Interviewer: The nanobody covers a surface of strands and adjoining loops on a Brevundimonas head-tail joining protein.

The target sequence is: MAGLSERRARILASVYRTFGEAATWTPIAGGSAVPATVRRVVGEAVLNWGESEAVVPTLTLRVRVSEVASPSEGDLVTFGADLIRLIAEPRLEPLGLEWLCEAKASAT

The starting nanobody is: EVQLVESGGGLVQTGDSLRLSCAASGSSFELDLWAWFRQAPGKQRELVARVLGDDSINYADFAKVRFTISRDTAKQTVYLQMSSLRPEDTAVYYCAVALFTRKYWGQGTQVTVSS

Backbone model:
Amino acid sequence: MAGLSERRARILASVYRTFGEAATWTPIAGGSAVPATVRRVVGEAVLNWGESEAVVPTLTLRVRVSEVASPSEGDLVTFGADLIRLIAEPRLEPLGLEWLCEAKASAT
Amino acid sequence: EVQLVESGGGLVQTGDSLRLSCAASGSSFELDLWAWFRQAPGKQRELVARVLGDDSINYADFAKVRFTISRDTAKQTVYLQMSSLRPEDTAVYYCAVALFTRKYWGQGTQVTVSS
């Protein structure tokens, strides 16, 4: 049987087959755009400003490290007609298999 | 990096009106939340008004009748129209915005209302 690391990778591949979307990842630094399967995760965050709280919508892009090795703030991710841009430096999730990328729709 | 510049504060008399402006720069994205807060000497900073990206608006109770928040998304600018000002409105007024989970604050603009 494959080790734990290999099993986690196979499970992740199944998740991407089911919930991933085809996209094109264009580095802000330049270079060739790459195809990638990306998961768009919509959520909400509670912002606490002393006695005031607000709920704001959030969008996180998840992409496997094997597909995009060095994502950066400002990268453009295109899903058909939808233009999505990274708004902060990506973070690795704890297992190091996926990038977590805060993102927002681009104006055009 | 988002930077905020407030303007429009000053010294006015009871009953006067003022319009505060806050221009955001350094972001090519629409901000998710725009707000005005105020802090009088010796008091906690308190919400005055906020507007979200879907244009929903919330006001503090003291502001509901006399103050109006608005924004111009093309200019990335938020306004606070203050009417019927009272000495109790004397405070430093701060612009605040959010992009995703990050919060940004202006340096504040002083509003002083004399009796």

How do they meet?

Designer: Binder loop and framework residues gather around target Trp49, while the CDR1 and CDR3 loops cover target Ile87 and Lys104. Numbering runs sequentially along each chain, without an antibody scheme, and all mutations are in the binder. Every structure and outcome here is computed, and none is experimentally confirmed.

Interviewer: What does p.Phe29Ile + p.Leu99Lys + p.Arg102Ser + p.Lys103Glu do?

Designer: It is predicted to destabilize the complex, so the starting design stays. No reliable pose emerges. Binder Phe29 and Leu99 originally cover target Ile87 and Lys104, where an added lysine may be repelled, and serine cannot keep binder Arg102's salt bridge to target Glu102.

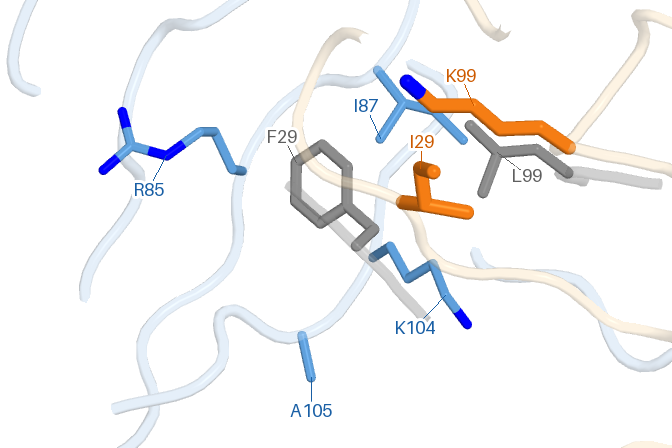
Mutations p.Phe29Ile + p.Leu99Lys are overlaid on the earlier pose, with old side chains gray, new ones orange, and target residues, including Ile87 and Lys104, blue. Only one of the repeated predictions is pictured each time, with dashes for its possible hydrogen bonds; a bond that most other predictions lack is treated as absent in the text.

Interviewer: And p.Leu52Phe + p.Phe100Trp + p.Arg102Gly + p.Lys103Arg?

Designer: This mutant is far inferior to the start by the score, and cannot be placed confidently. Tryptophan may crowd binder Phe100's site against target Thr58, Leu59 and Ile87, while glycine removes the arginine that bonds to target Ile87 and Glu102.

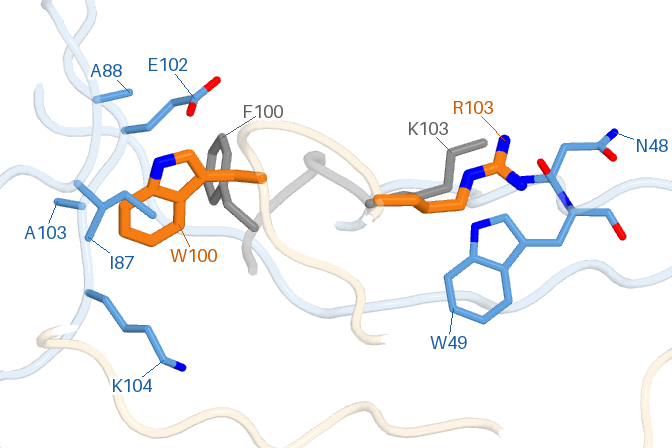
Mutations p.Phe100Trp + p.Lys103Arg are overlaid on the earlier pose near target Trp49, Ile87 and Glu102.

Interviewer: What about p.Phe29Val + p.Asn58Tyr?

Designer: It is predicted to stabilize the complex and becomes the best design so far. Binder Val29 keeps target Ile87 and Lys104 covered, and its smaller size may let neighboring Ser28 form its new hydrogen bonds to target Arg85, Ser106 and Ala107. Binder Tyr58 reaches target Glu51 and Ser52, where asparagine has no lasting contact. Either mutation could be responsible.

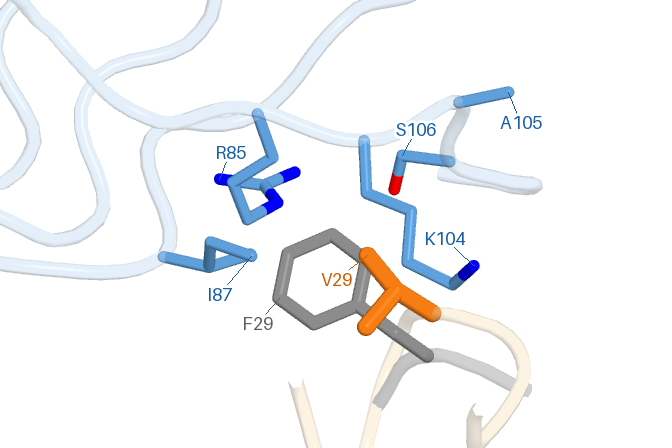
Mutation p.Phe29Val appears beside target Arg85, Ile87, Lys104 and Ser106.

Interviewer: How does p.Val29Phe + p.Tyr58Leu + p.Ala96Pro + p.Arg102Gly fare?

Designer: By the model, it is less likely to bind than the best design so far. Binder Leu58 only grazes the loop that tyrosine covers, Phe29 loses target Ser106, and glycine removes a salt bridge, in this pose to target Glu73. Binder Pro96 still meets target Trp49.

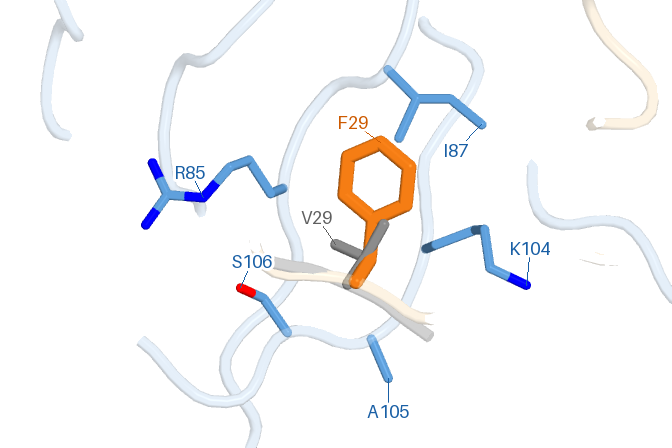
Mutation p.Val29Phe is shown with target Ile87, Lys104 and Ser106.

Interviewer: And p.Val29Ala + p.Val97Leu?

Designer: It is predicted to destabilize the complex greatly, leaving the pose uncertain. Alanine may be too small to cover target Ile87 and Lys104. Binder Val97 hardly reaches target Trp49, so leucine might instead disturb the nanobody's own packing.

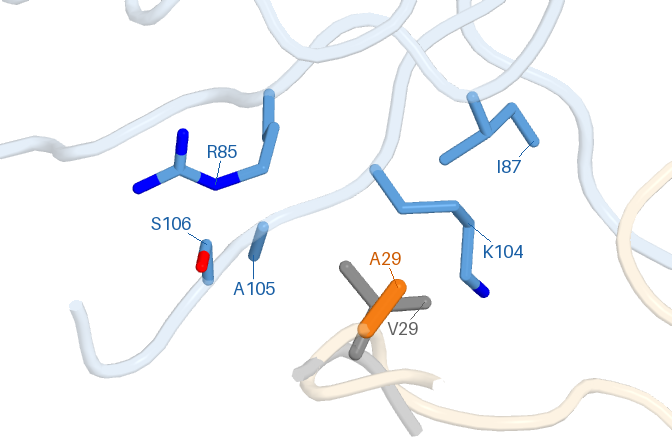
Mutation p.Val29Ala appears with target Ile87 and Lys104.

Interviewer: What happens with p.Val97Trp + p.Lys103Val?

Designer: It is far inferior by the score, with no dependable pose. Binder Lys103 lies against target Trp49 and hydrogen-bonds to the backbone of target Asn48. Valine's short side chain cannot make that bond, and the bulky tryptophan may add strain.

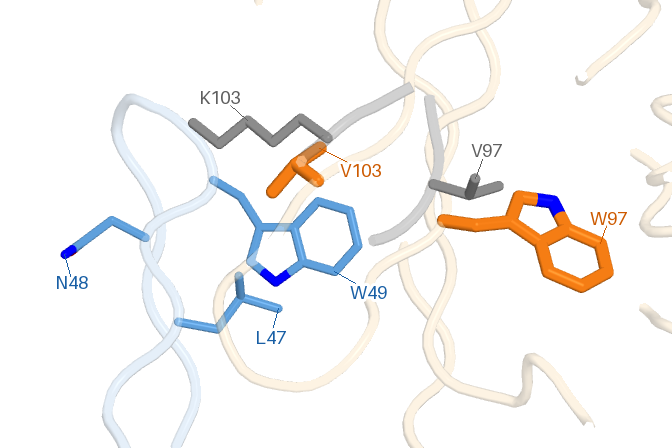
Mutations p.Val97Trp + p.Lys103Val appear near target Leu47, Asn48 and Trp49.

Interviewer: What about p.Glu30Ile + p.Thr101Met?

Designer: It is superior by the score and is carried forward. Where glutamate only brushes the target, binder Ile30 pairs backbone to backbone with target Ala105 and rests against target Ala107. Isoleucine's greasy surface and preference for extended backbones plausibly suit this strand end. Binder Met101 finds no steady partner.

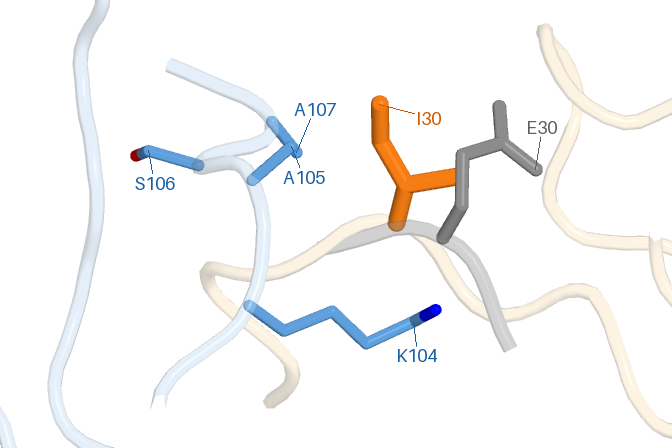
Mutation p.Glu30Ile is drawn beside target Ala105 and Ala107.

Interviewer: And p.Ser28Thr + p.Phe100Leu?

Designer: It is more likely to bind, by the model, and becomes the best design so far. Binder Thr28 loses the hydrogen bond to target Arg85 but keeps its backbone bonds, while Leu100 meets the same target residues as phenylalanine: Thr58, Ile87 and Glu102. Binder Val29 gains target Ala105, but the contacts do not clearly explain the improvement.

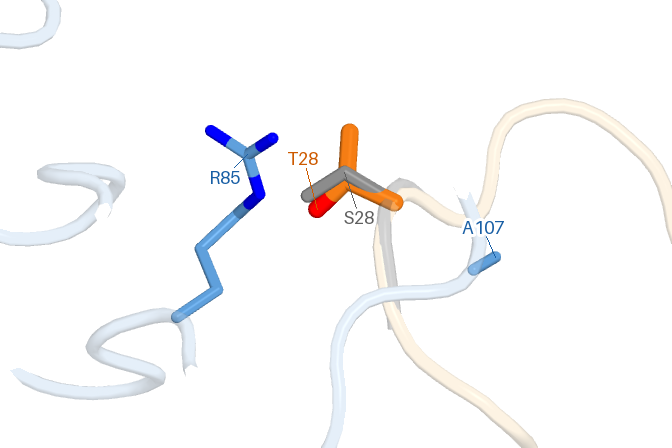
Mutation p.Ser28Thr appears with target Arg85 and Ala107.

Interviewer: What does p.Trp34Met + p.Ile57Thr do?

Designer: It is predicted to destabilize the complex and is set aside. Binder Trp34's faint contact with target Trp49 disappears, and neither new residue holds a target contact. Packing reshuffles around target Trp49 and Val56, suggesting an indirect effect.

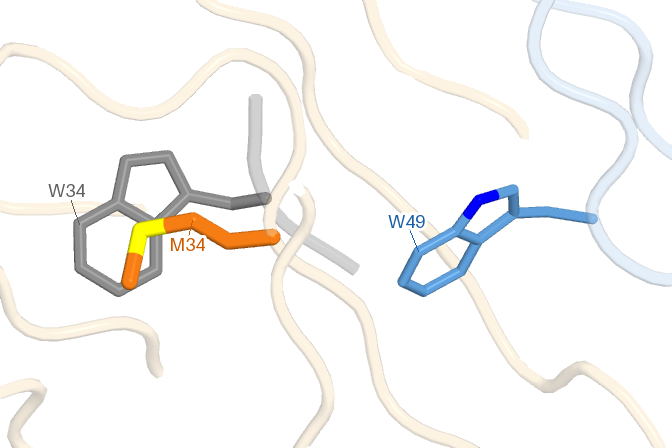
Mutation p.Trp34Met is shown near target Trp49.

Interviewer: And p.Trp34Met + p.Gly53Ser + p.Ile57Thr + p.Met101Trp?

Designer: It is predicted to stabilize the complex, and all four mutations are kept. The difference from the previous mutant lies in binder Ser53 and Trp101. Serine has no lasting target contact, whereas tryptophan's broad ring reaches the hydrophobic target Ala45 and Leu47, making it the likelier contributor.

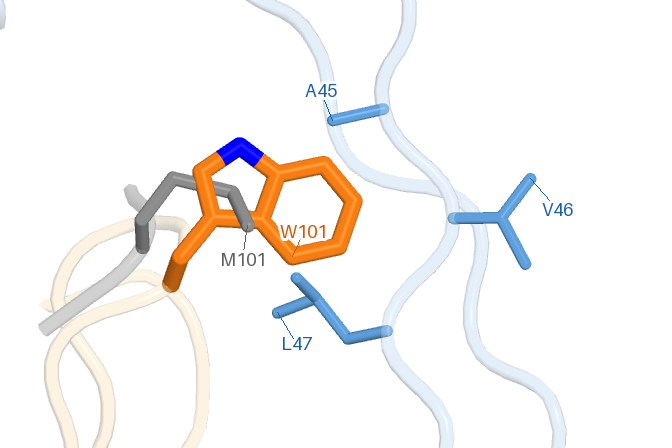
Mutation p.Met101Trp appears beside target Ala45, Val46 and Leu47.

Interviewer: How does p.Thr28Tyr + p.Asp32Gly fare?

Designer: It is far less likely to bind, by the model, and the pose moves. Glycine removes binder Asp32's salt bridge to target Lys104 and its packing against target Val56. Binder Tyr28 bonds to target Glu73 instead of Ser106 and Ala107, and binder Val29 loses its packing. CDR1 seems to lose its anchors.

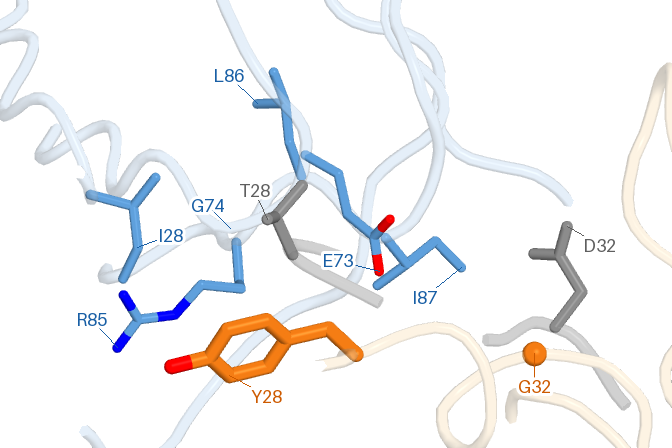
Mutations p.Thr28Tyr + p.Asp32Gly appear near target Glu73, Arg85 and Ile87, with the old binder overlaid on the new pose.

Interviewer: What about p.Leu33Val + p.Leu100Tyr?

Designer: It is far inferior by the score. Binder Val33 retains target Trp49, and Tyr100 adds hydrogen bonds to the target backbone at Leu59 and Ala103. Binder Arg102 trades its bond to target Ile87 for a salt bridge to target Glu102. These contacts leave such a large drop unexplained.

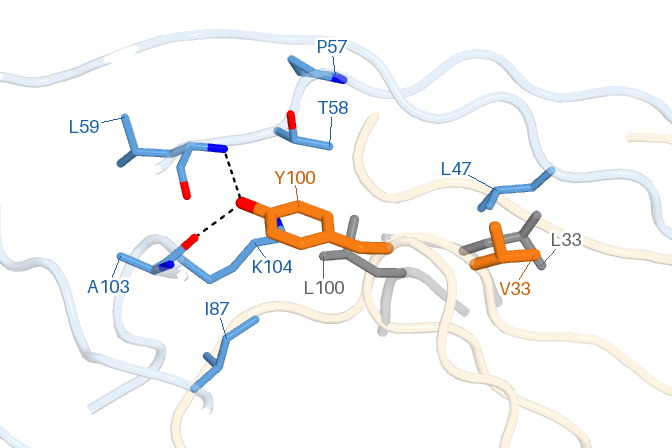
Mutations p.Leu33Val + p.Leu100Tyr are drawn with target Thr58, Leu59, Ile87 and Ala103.

Interviewer: And p.Val29Leu + p.Arg50Lys + p.Trp101Ser + p.Arg102Leu?

Designer: It is predicted to destabilize the complex greatly. Binder Leu29 loses target Arg85, serine gives up tryptophan's cover of target Ala45 and Leu47, and binder Leu102 cannot make arginine's bond to target Ile87. Binder Lys50 still bonds to target Ser52, so the other losses look more important.

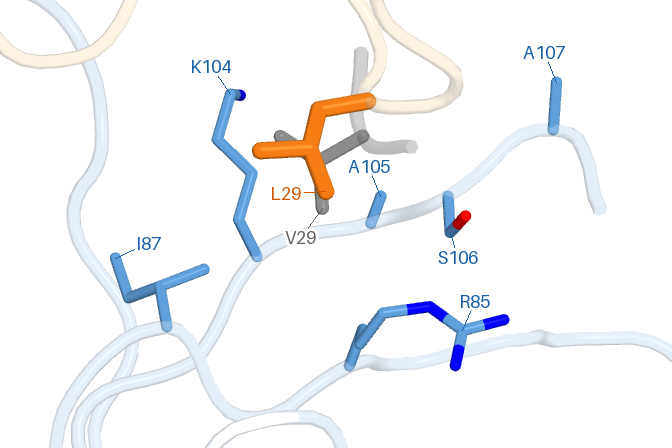
Mutation p.Val29Leu appears with target Arg85, Ile87 and Lys104.

Interviewer: What happens with p.Leu52Tyr + p.Tyr58Ser?

Designer: It is inferior by the score. Binder Tyr52 covers target Ala54 and Val56 as leucine does, but binder Ser58 no longer reaches target Glu51 and Ser52. New bonds from binder Arg50 to the target backbone apparently do not compensate.

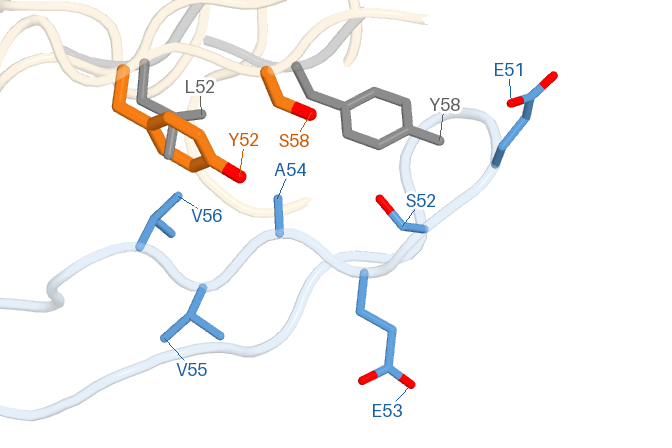
Mutations p.Leu52Tyr + p.Tyr58Ser appear along target Glu51 through Val56.

Interviewer: What about p.Ala98Asp + p.Leu100Tyr + p.Trp101Ile + p.Lys103Val?

Designer: By the model, it is much less likely to bind, and its placement is unreliable. Binder Ala98 and Lys103 both lie against target Trp49, so aspartate may bury a charge beside that ring. Isoleucine may also cover target Ala45 and Leu47 less fully than tryptophan.

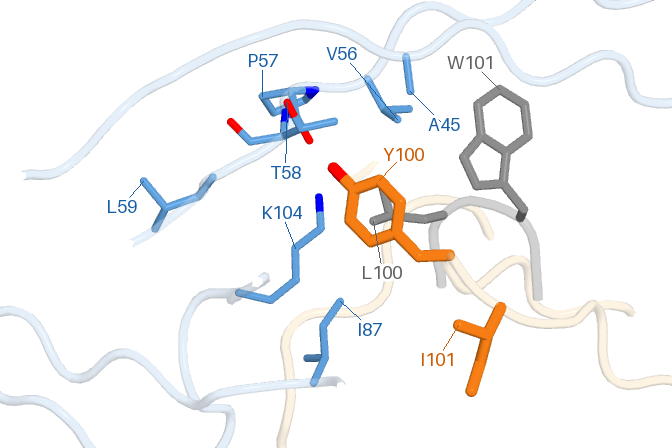
Mutations p.Leu100Tyr + p.Trp101Ile are overlaid on the earlier pose near target Ala45, Thr58 and Lys104.

Interviewer: And p.Tyr58Gln + p.Val97Phe?

Designer: It is predicted to destabilize the complex. Binder Gln58 hydrogen-bonds to target Ser52, but tyrosine's packing disappears, as does binder Arg50's bond to that serine. Binder Phe97 only skims target Trp49, like valine. The target loop seems to prefer a ring at binder position 58.

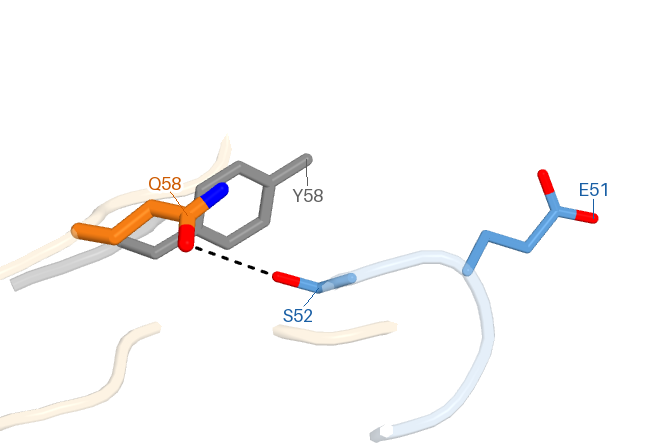
Mutation p.Tyr58Gln is shown with target Glu51 and Ser52.

Interviewer: What does p.Ile30Glu + p.Leu100Phe do?

Designer: This double reversion is inferior by the score and is dropped. Binder positions 30 and 28 lose their backbone pairing with target Ala105 and Ala107, respectively. Binder Phe100 touches more of the target than leucine, including Thr58 and Ile87, so the lost pairing is the likelier cause.

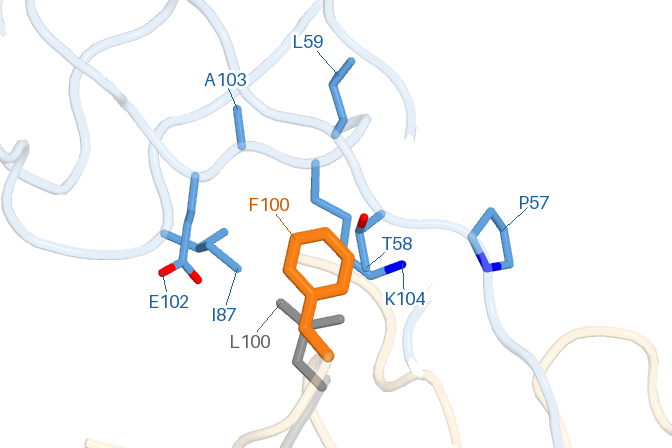
Mutation p.Leu100Phe appears beside target Thr58, Ile87, Ala103 and Lys104.

Interviewer: Which design is best overall?

Designer: The one carrying p.Ser28Thr + p.Phe29Val + p.Glu30Ile + p.Trp34Met + p.Gly53Ser + p.Ile57Thr + p.Asn58Tyr + p.Phe100Leu + p.Thr101Trp. It is far superior to the start by the score, with a confidently predicted interface.

Its sequence is: EVQLVESGGGLVQTGDSLRLSCAASGSTVILDLMAWFRQAPGKQRELVARVLSDDSTYYADFAKVRFTISRDTAKQTVYLQMSSLRPEDTAVYYCAVALLWRKYWGQGTQVTVSS

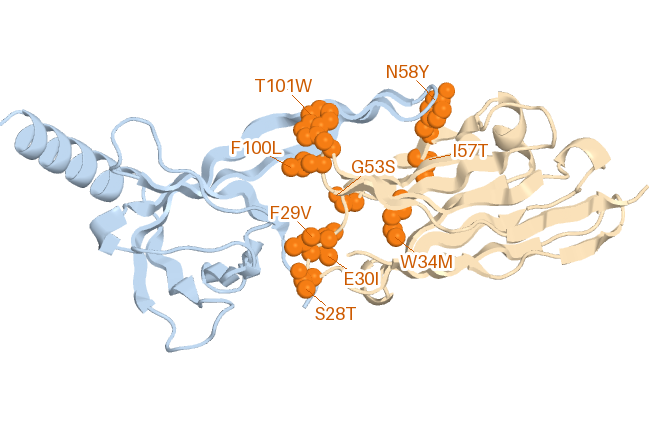
The whole complex shows the target in pale blue, the binder in pale orange, and side chains that differ from the start as orange spheres.

Interviewer: What does this target want from a binder?

Designer: The predictions favor branched side chains in CDR1: Thr28 and Ile30 pairing with the backbone of the target's tail, and Val29 covering target Arg85, Ile87 and Lys104. Nearby, acidic binder Asp32 meets that lysine's charge. Target Trp49 sits in a largely hydrophobic cradle of binder Leu33, Ala35, Phe37, Ala96, Ala98 and Lys103. Aromatic rings suit binder position 58, against target Glu51 and Ser52, and position 101, against target Ala45 and Leu47. Binder leucines 99 and 100 flank target Lys104, and binder Arg102 bonds to target Ile87's backbone.

The predictions disfavor enlarging binder Val97, putting an aromatic ring at 100, adding charge at 98 or 99, and replacing Asp32, Arg102 or Lys103. Because every mutant combines mutations, each of these preferences remains an inference.